The target is the multidrug resistance operon repressor from Clostridium.

Target sequence: MEELYFLNYCGAIYRKSQLYIKAALSDRNMSFSDAMVLIYVSANPGTIQDDIGSNLSIDKSVVARSIKSLEALGLLTRTEDLSNQRVKKVYTTEAAKEFKTYWNKIISQWNKTILADLTPEERSMVIYANYKIKVSAIAADIQNEIKQIK

Starting minibinder sequence: QELEISFKGNLFELEVGDKVLTVDPEMFSLILDVVFELMGIDDEEREKELRKQAEKLIEEAEKKGLPVSFESIDDLVEIIEAFMDLFQFEAIQ

A model of the two together, with the target as the first chain:
Amino acid sequence: MEELYFLNYCGAIYRKSQLYIKAALSDRNMSFSDAMVLIYVSANPGTIQDDIGSNLSIDKSVVARSIKSLEALGLLTRTEDLSNQRVKKVYTTEAAKEFKTYWNKIISQWNKTILADLTPEERSMVIYANYKIKVSAIAADIQNEIKQIK
Amino acid sequence: QELEISFKGNLFELEVGDKVLTVDPEMFSLILDVVFELMGIDDEEREKELRKQAEKLIEEAEKKGLPVSFESIDDLVEIIEAFMDLFQFEAIQ
Repeated sequence: MEELYFLNYCGAIYRKSQLYIKAALSDRNMSFSDAMVLIYVSANPGTIQDDIGSNLSIDKSVVARSIKSLEALGLLTRTEDLSNQRVKKVYTTEAAKEFKTYWNKIISQWNKTILADLTPEERSMVIYANYKIKVSAIAADIQNEIKQIK
Repeated sequence: QELEISFKGNLFELEVGDKVLTVDPEMFSLILDVVFELMGIDDEEREKELRKQAEKLIEEAEKKGLPVSFESIDDLVEIIEAFMDLFQFEAIQ
């Protein structure tokens, strides 16, 4: 008898999604951290480097490397804050607009692919169920759950 | 503002702040089709296209007799935008 585990399915989908994203980024000479930094700056123009690392929970040296790589690709710039010249603010460039469109397109297409075999009703219920599961997972107190086992 | 979803009596209620959209499962799926289409275009084109697609959704719902309820088309537009954020990829930390 085989047992079906919900978390095994979630893990398989997520790992395959990471492989898909990694393949799409490889064609662009970008690492995963490069993409995360670029998308963050796109949503938070004028942020400083330390805030990027803190908000993404990415090591400061990795963020610094990604910023340099993205500058070399022409996707980010750093400029002086007119009100505080001791720090430089980070912005996306016009060239980053094409990447943002590409990023959203690859994510949208992947969602279409993995949902393709569902009926409209199944799609709506799967999205709703996944939303509920996310809310439950976020609300859970991990230490309290572990304590109940002991 | 975060999108909240509930399901009761075979209807979804989609909420962003005080804005509410009520739809059946078929209309919900049509909204998802619009969401995925709009994600694949650039930001300037998306802003122009979003209202057009929202109006088309309402016309399609009326034509098919699908239950849909909202206060204004601007509310529908905002809920579709919040939906697009739901499908963004986030790093696991």

Every structure and binding outcome described here is a computational prediction, not a measurement.

## Mutant 1: I5→M and Q88→E

Binder I5, on strand 1, lies against target Y128 and Y131, with a backbone hydrogen bond to Y131. Binder Q88, on helix 3, only grazes target W103 and N104. With I5→M and Q88→E, predicted affinity falls far below that of the starting design, which remains the baseline. No reliable bound arrangement emerges, and this pair alone cannot show which change is responsible.

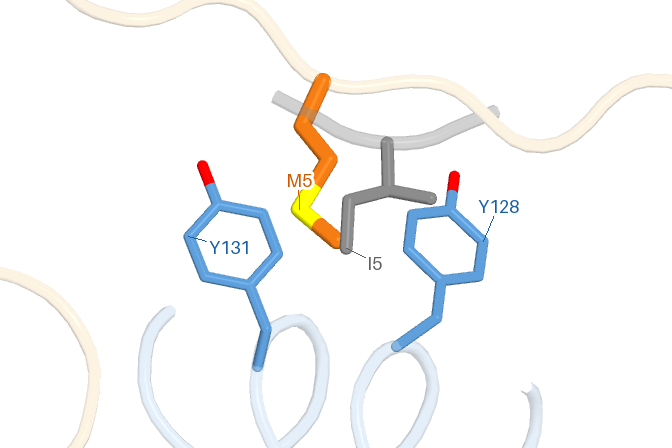
I5→M beside target Y128 and Y131, with the old side chain gray, the new one orange and target residues blue. The close-ups each come from a single predicted structure, whose polar contacts are dashed; the description keeps to bonds found in a majority of the models.

## Mutant 2: E44→W

Binder E44, on helix 2, forms a salt bridge with target K97. E44→W yields a far looser predicted binder, with no dependable placement on the target. Tryptophan cannot keep the charge pair, and its large ring may be hard to accommodate at this polar spot.

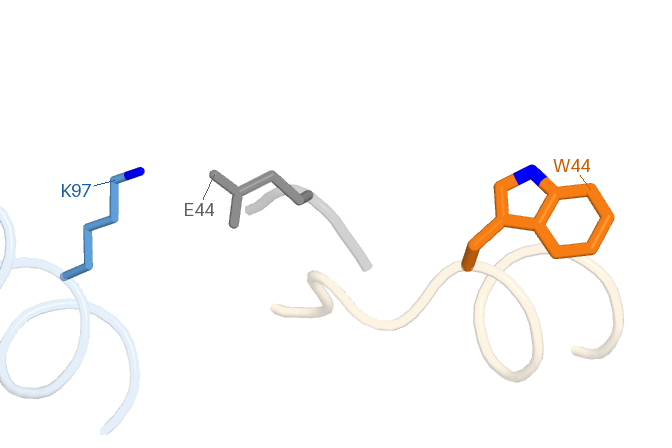
E44→W near target K97, with the mutant laid onto the baseline's pose.

## Mutant 3: F89→Q

Binder F89, on helix 3, nestles among target Y14, I21, F32, W103 and I107. The F89→Q mutant is predicted to be a much worse binder than the baseline. Its position on the target is uncertain, but a polar amide is probably a poor substitute for a phenyl ring among these hydrophobic side chains.

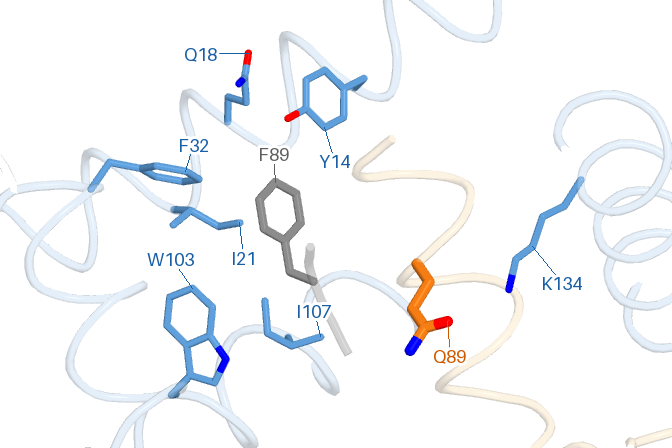
F89→Q, laid onto the baseline's pose, among target Y14, Q18, I21, F32, W103, I107 and K134.

## Mutant 4: F89→E

F89→E replaces the same binder ring, in the same hydrophobic cluster, with an acidic side chain. It sharply weakens predicted affinity, again leaving no trustworthy complex. Burying a charge is costly, and both substitutions suggest that this position needs a nonpolar group.

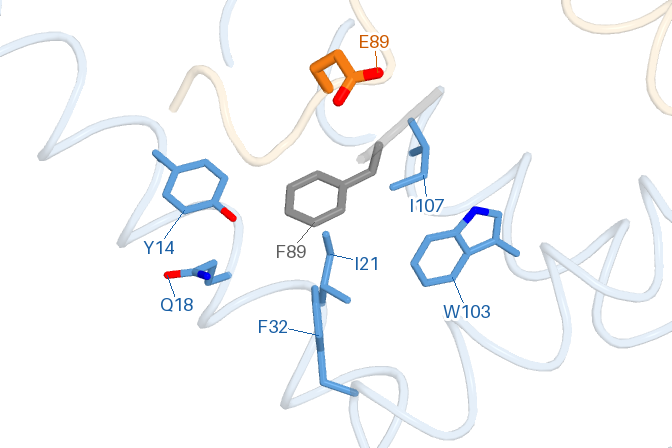
F89→E, laid onto the baseline's pose, among target Y14, Q18, I21, F32, W103 and I107.

## Mutant 5: D42→P and I92→V

Binder D42, in the loop before helix 2, brushes target T101, while binder I92, on helix 3, rests on target Y14. D42→P with I92→V is worth a look because it improves predicted binding, and both changes enter the baseline.

P42 now sits against target T101, V92 only skims target Y14, and binder F87 reaches target N111. Proline may stiffen the loop, though neither change is tested alone. Binder S29 loses its backbone hydrogen bond to target R123, and binder E44 its salt bridge to target K97. That bridge thus looks dispensable, which points toward tryptophan itself as the trouble in mutant 2.

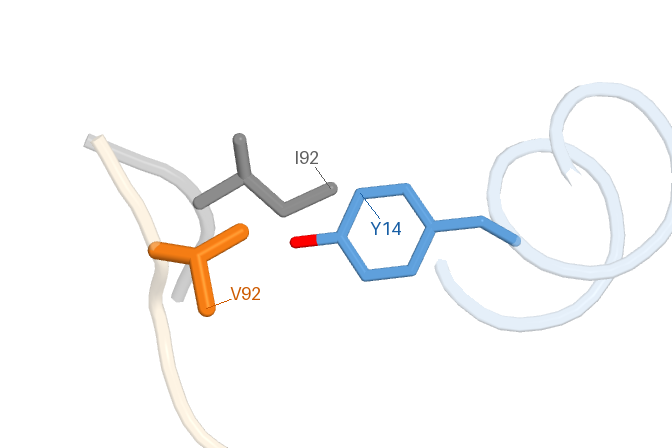
I92→V beside target Y14.

## Mutant 6: L3→I

Binder L3, in the N-terminal loop, has only slight contact with target Y131. Against the baseline, the L3→I mutant loses on predicted affinity. I3 is just as peripheral, so local contacts do not explain the result. Elsewhere, binder F28 leaves target I127 and binder F87 leaves target N111, possibly reflecting a small shift in fit.

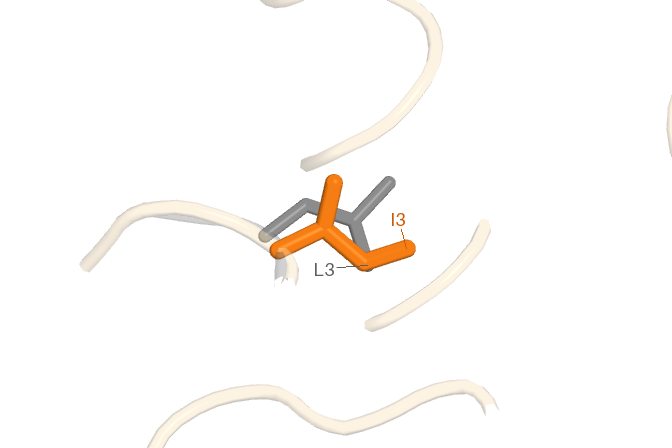
L3→I, with no target residue close enough to be drawn.

## Mutant 7: I5→M

I5→M now comes alone, at the binder position that meets target Y128 and Y131. Predicted affinity improves, and M5 joins the baseline. It keeps both tyrosine contacts and the backbone hydrogen bond, so the gain may come from a flexible side chain fitting the rings more closely. This casts suspicion on Q88→E in mutant 1, although the baseline there is different.

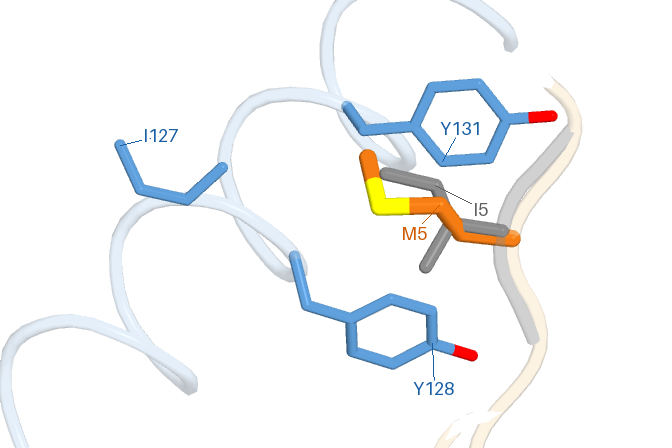
I5→M beside target I127, Y128 and Y131.

## Mutant 8: F7→W

Binder F7, on strand 1, covers target M125 and Y128 and has a backbone hydrogen bond to Y128. F7→W yields a binder predicted to be roughly equivalent to the baseline, so F7 stays. W7 touches both residues but lacks the hydrogen bond. There seems to be room for a larger ring, with no net benefit.

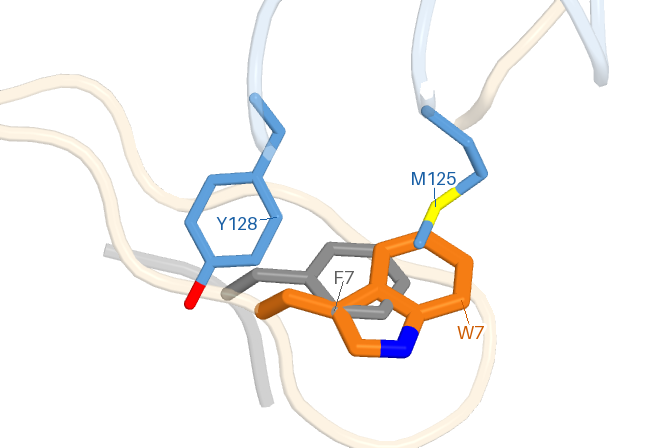
F7→W beside target M125 and Y128.

## Mutant 9: D33→E and F36→L

On binder helix 1, D33 forms a salt bridge with target R123. Binder F36 lies against target N111, K112 and L115, with a backbone hydrogen bond to target S108. The mutant carrying D33→E and F36→L is a worse predicted binder than the baseline. E33 preserves the bridge, while L36 keeps everything except the contact with target L115. Leucine's shorter reach is a plausible cause, but the two changes are not separated here.

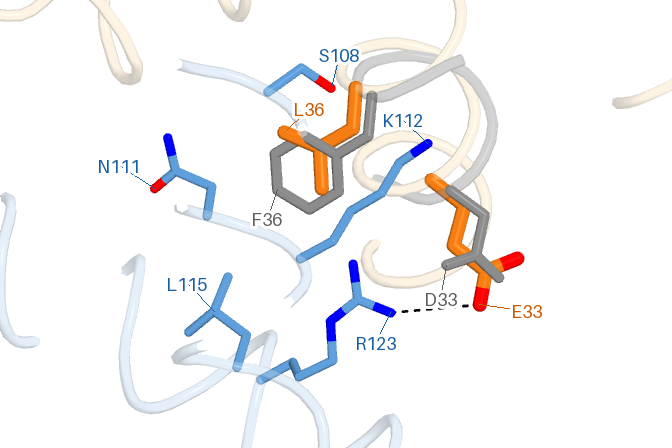
F36→L and D33→E with target S108, N111, K112, L115 and R123.

## Mutant 10: L32→M

Binder L32, on helix 1, leans on target R123. L32→M greatly weakens predicted affinity, and no convincing binding mode remains. Both side chains are hydrophobic, so leucine's branched shape may be what matters, either against the target or within the binder's own fold.

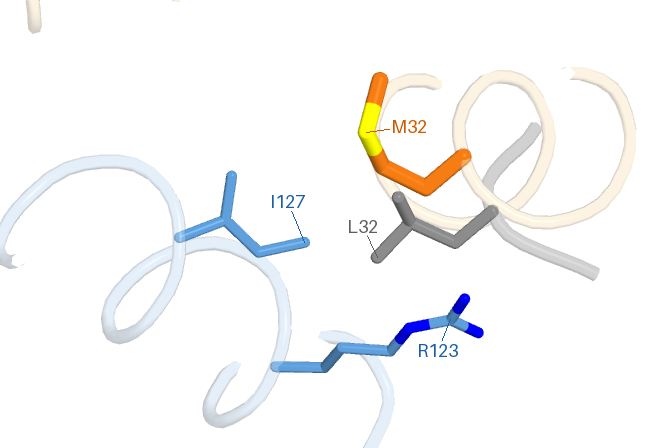
L32→M near target R123 and I127.

## Mutant 11: F36→Y

F36→Y adds a hydroxyl to the binder ring that meets target N111, K112 and L115. The change is worth a look because it impairs predicted binding. Y36 contacts target S108 and N111 but gives up K112 and L115. Binder F28 and M39 also lose touch with target I127 and S108, respectively. The hydroxyl may be unwelcome near the target's leucine, displacing the ring.

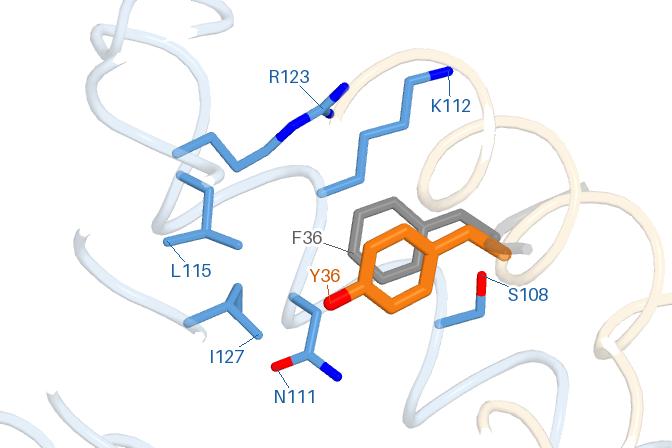
F36→Y with target S108, N111, K112, L115, R123 and I127.

## Mutant 12: G9→D

Binder G9 sits in a loop with no lasting target contact. Against the baseline, the G9→D mutant roughly ties on predicted affinity and is not kept. D9 also makes no steady contact, which probably explains the tolerance. Binder S29 regains its backbone hydrogen bond to target R123 and binder F89 picks up target W103, without evident benefit.

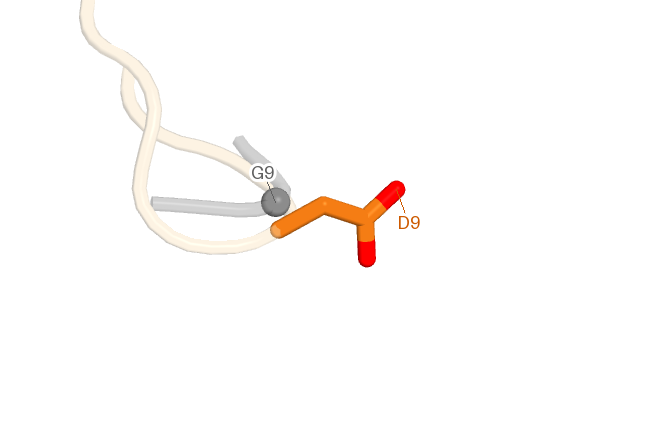
G9→D, with no target residue close enough to be drawn.

## Mutant 13: F7→Q

F7→Q removes the binder ring lying over target M125 and Y128. Predicted affinity is about maintained, and the baseline stands. Q7 keeps its contact and backbone hydrogen bond with target Y128 but loses M125.

Among other shifts, binder Q88 gains target I39, binder L32 leaves target R123, and binder F89 leaves target Y14 and I21. With both glutamine and tryptophan tolerated, position 7 appears undemanding.

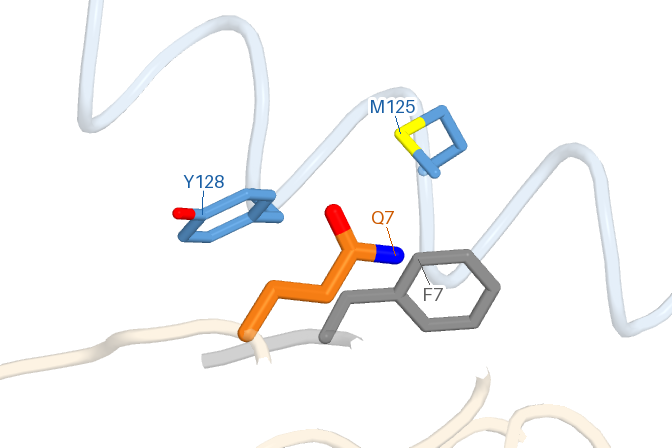
F7→Q beside target M125 and Y128.

## Mutant 14: S6→G

Binder S6, on strand 1, makes glancing contact with target Y128. S6→G leaves predicted affinity essentially as is and is not carried forward. G6 has the same marginal contact, suggesting that the serine side chain contributes little.

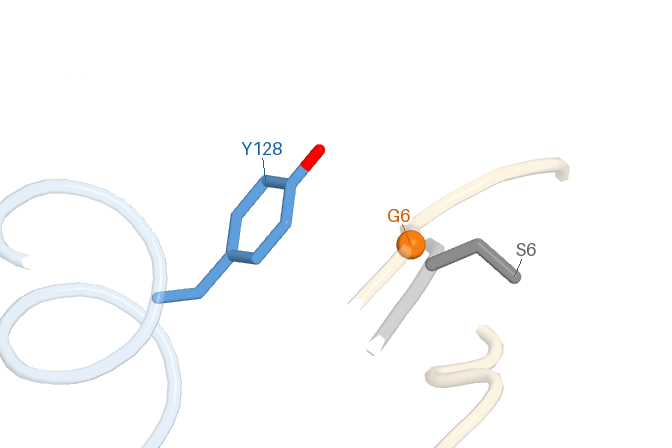
S6→G near target Y128.

## Mutant 15: S29→G

Binder S29, on helix 1, rests on target P120 and hydrogen-bonds to target R123. S29→G is worth a look because it hardly moves predicted binding, and the baseline keeps S29. G29 only brushes target P120, R123 and S124. New contacts may compensate, including a backbone hydrogen bond from binder P25 to target S124 and contact between binder L32 and target I127, though binder F28 and F89 lose others.

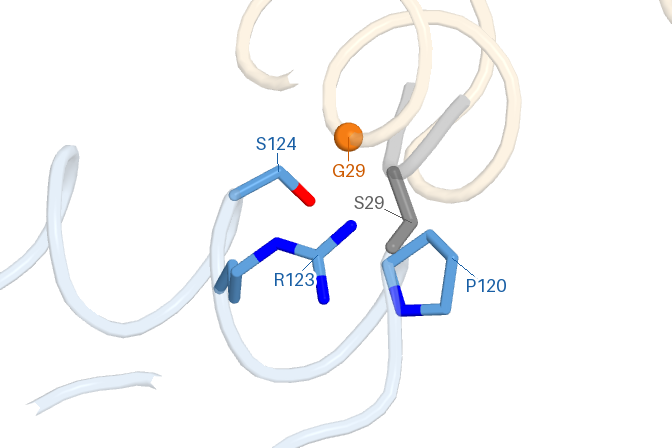
S29→G near target P120, R123 and S124.

## Mutant 16: G40→E

Binder G40, at the end of helix 1, scarcely reaches target T101 and K105. G40→E yields a tighter predicted binder and becomes the baseline. E40 lies along target K105 and S108, hydrogen-bonds to S108 and forms a salt bridge with target K112. An acid between two lysines, where there was no side chain, is the likely source of the gain.

Binder P25 and S29 also gain backbone hydrogen bonds to the target, while binder F28 leaves target I127 and binder F89 leaves target Y14 and I21.

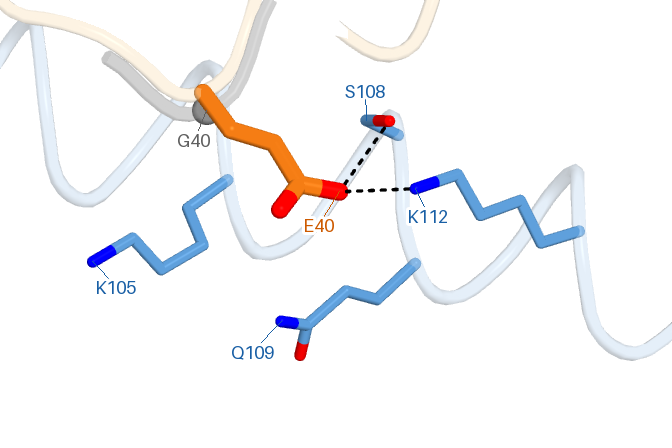
G40→E with target K105, S108, Q109 and K112.

## Mutant 17: F36→L and Q88→E

Binder F36 now contacts target S108, N111, K112 and L115. Binder Q88 has settled against target I39, with a backbone hydrogen bond to target W103 and a hydrogen bond to target N104. The mutant with F36→L and Q88→E is predicted to be a far worse binder than the baseline, and cannot be placed reliably. Losing the ring or turning the amide into an acid could each contribute.

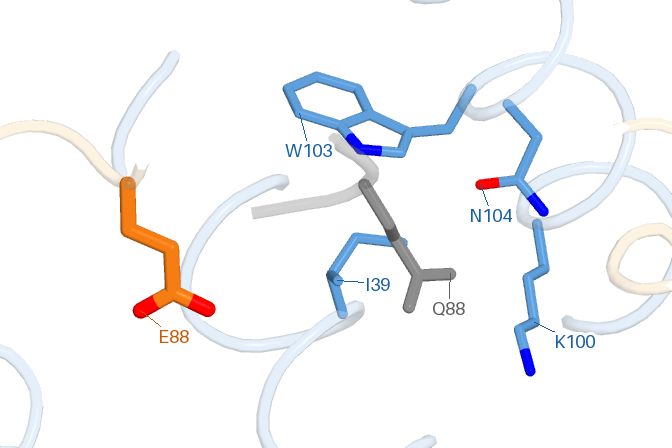
Q88→E, laid onto the baseline's pose, near target I39, K100, W103 and N104.

## Mutant 18: F36→L

F36→L alone replaces the binder ring spanning target S108, N111, K112 and L115. Against the baseline, it loses heavily on predicted affinity, with no credible bound structure. This change is enough to account for mutant 17, which therefore says little about Q88→E. Leucine probably fills the site poorly. The drop is milder in mutant 9, which carries D33→E and lacks G40→E, so its size seems to depend on context.

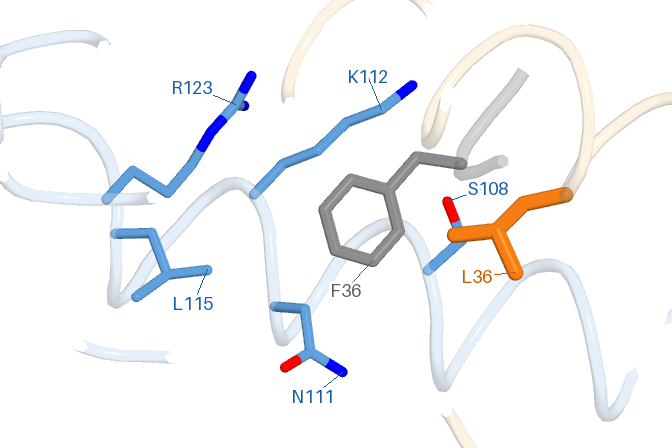
F36→L, laid onto the baseline's pose, near target S108, N111, K112, L115 and R123.

## The final design

The best design is mutant 16, which carries I5→M, G40→E, D42→P and I92→V. It is predicted to bind far better than the starting design, and its interface is modelled with confidence.

Final sequence: QELEMSFKGNLFELEVGDKVLTVDPEMFSLILDVVFELMEIPDEEREKELRKQAEKLIEEAEKKGLPVSFESIDDLVEIIEAFMDLFQFEAVQ

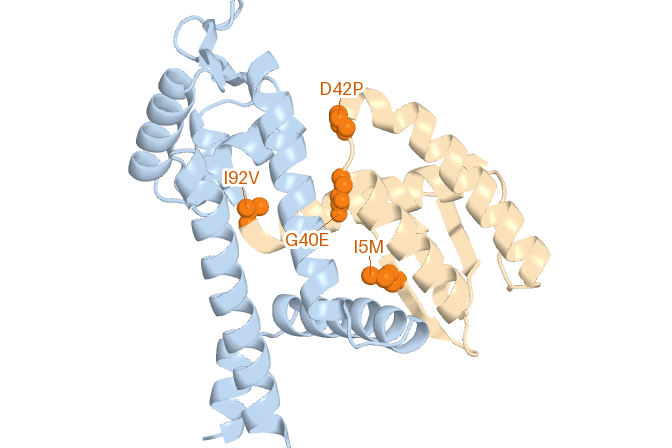
The whole final complex, with the target pale blue, the binder pale orange and side chains that differ from the start as orange spheres.

## What this target wants from a binder

On binder helix 1, the predictions favor leucine at 32 against target R123 and I127, phenylalanine at 36 reaching target L115, and glutamate at 40 beside target K105 and K112. Binder D33 and D43 add salt bridges to target R123 and K100, though neither charge is tested by removal. On strand 1, methionine is favored over isoleucine at 5, against target Y128 and Y131. Binder P42 and V92 are supported only as a pair.

Binder position 89 appears to need a hydrophobic side chain such as phenylalanine. Its exact seat is less certain, since it starts in the cluster around target F32 and ends against target I39, Y40 and A43. Glutamine is the safer choice at binder position 88, where it hydrogen-bonds to target N104.

Binder positions 6, 7, 9 and 29 tolerate the changes tried. The predictions argue against polar or acidic side chains at 89, leucine or tyrosine at 36, methionine at 32, tryptophan at 44 and isoleucine at 3. Several of these are conservative swaps, so matching side-chain shape seems to matter here as well as matching chemistry.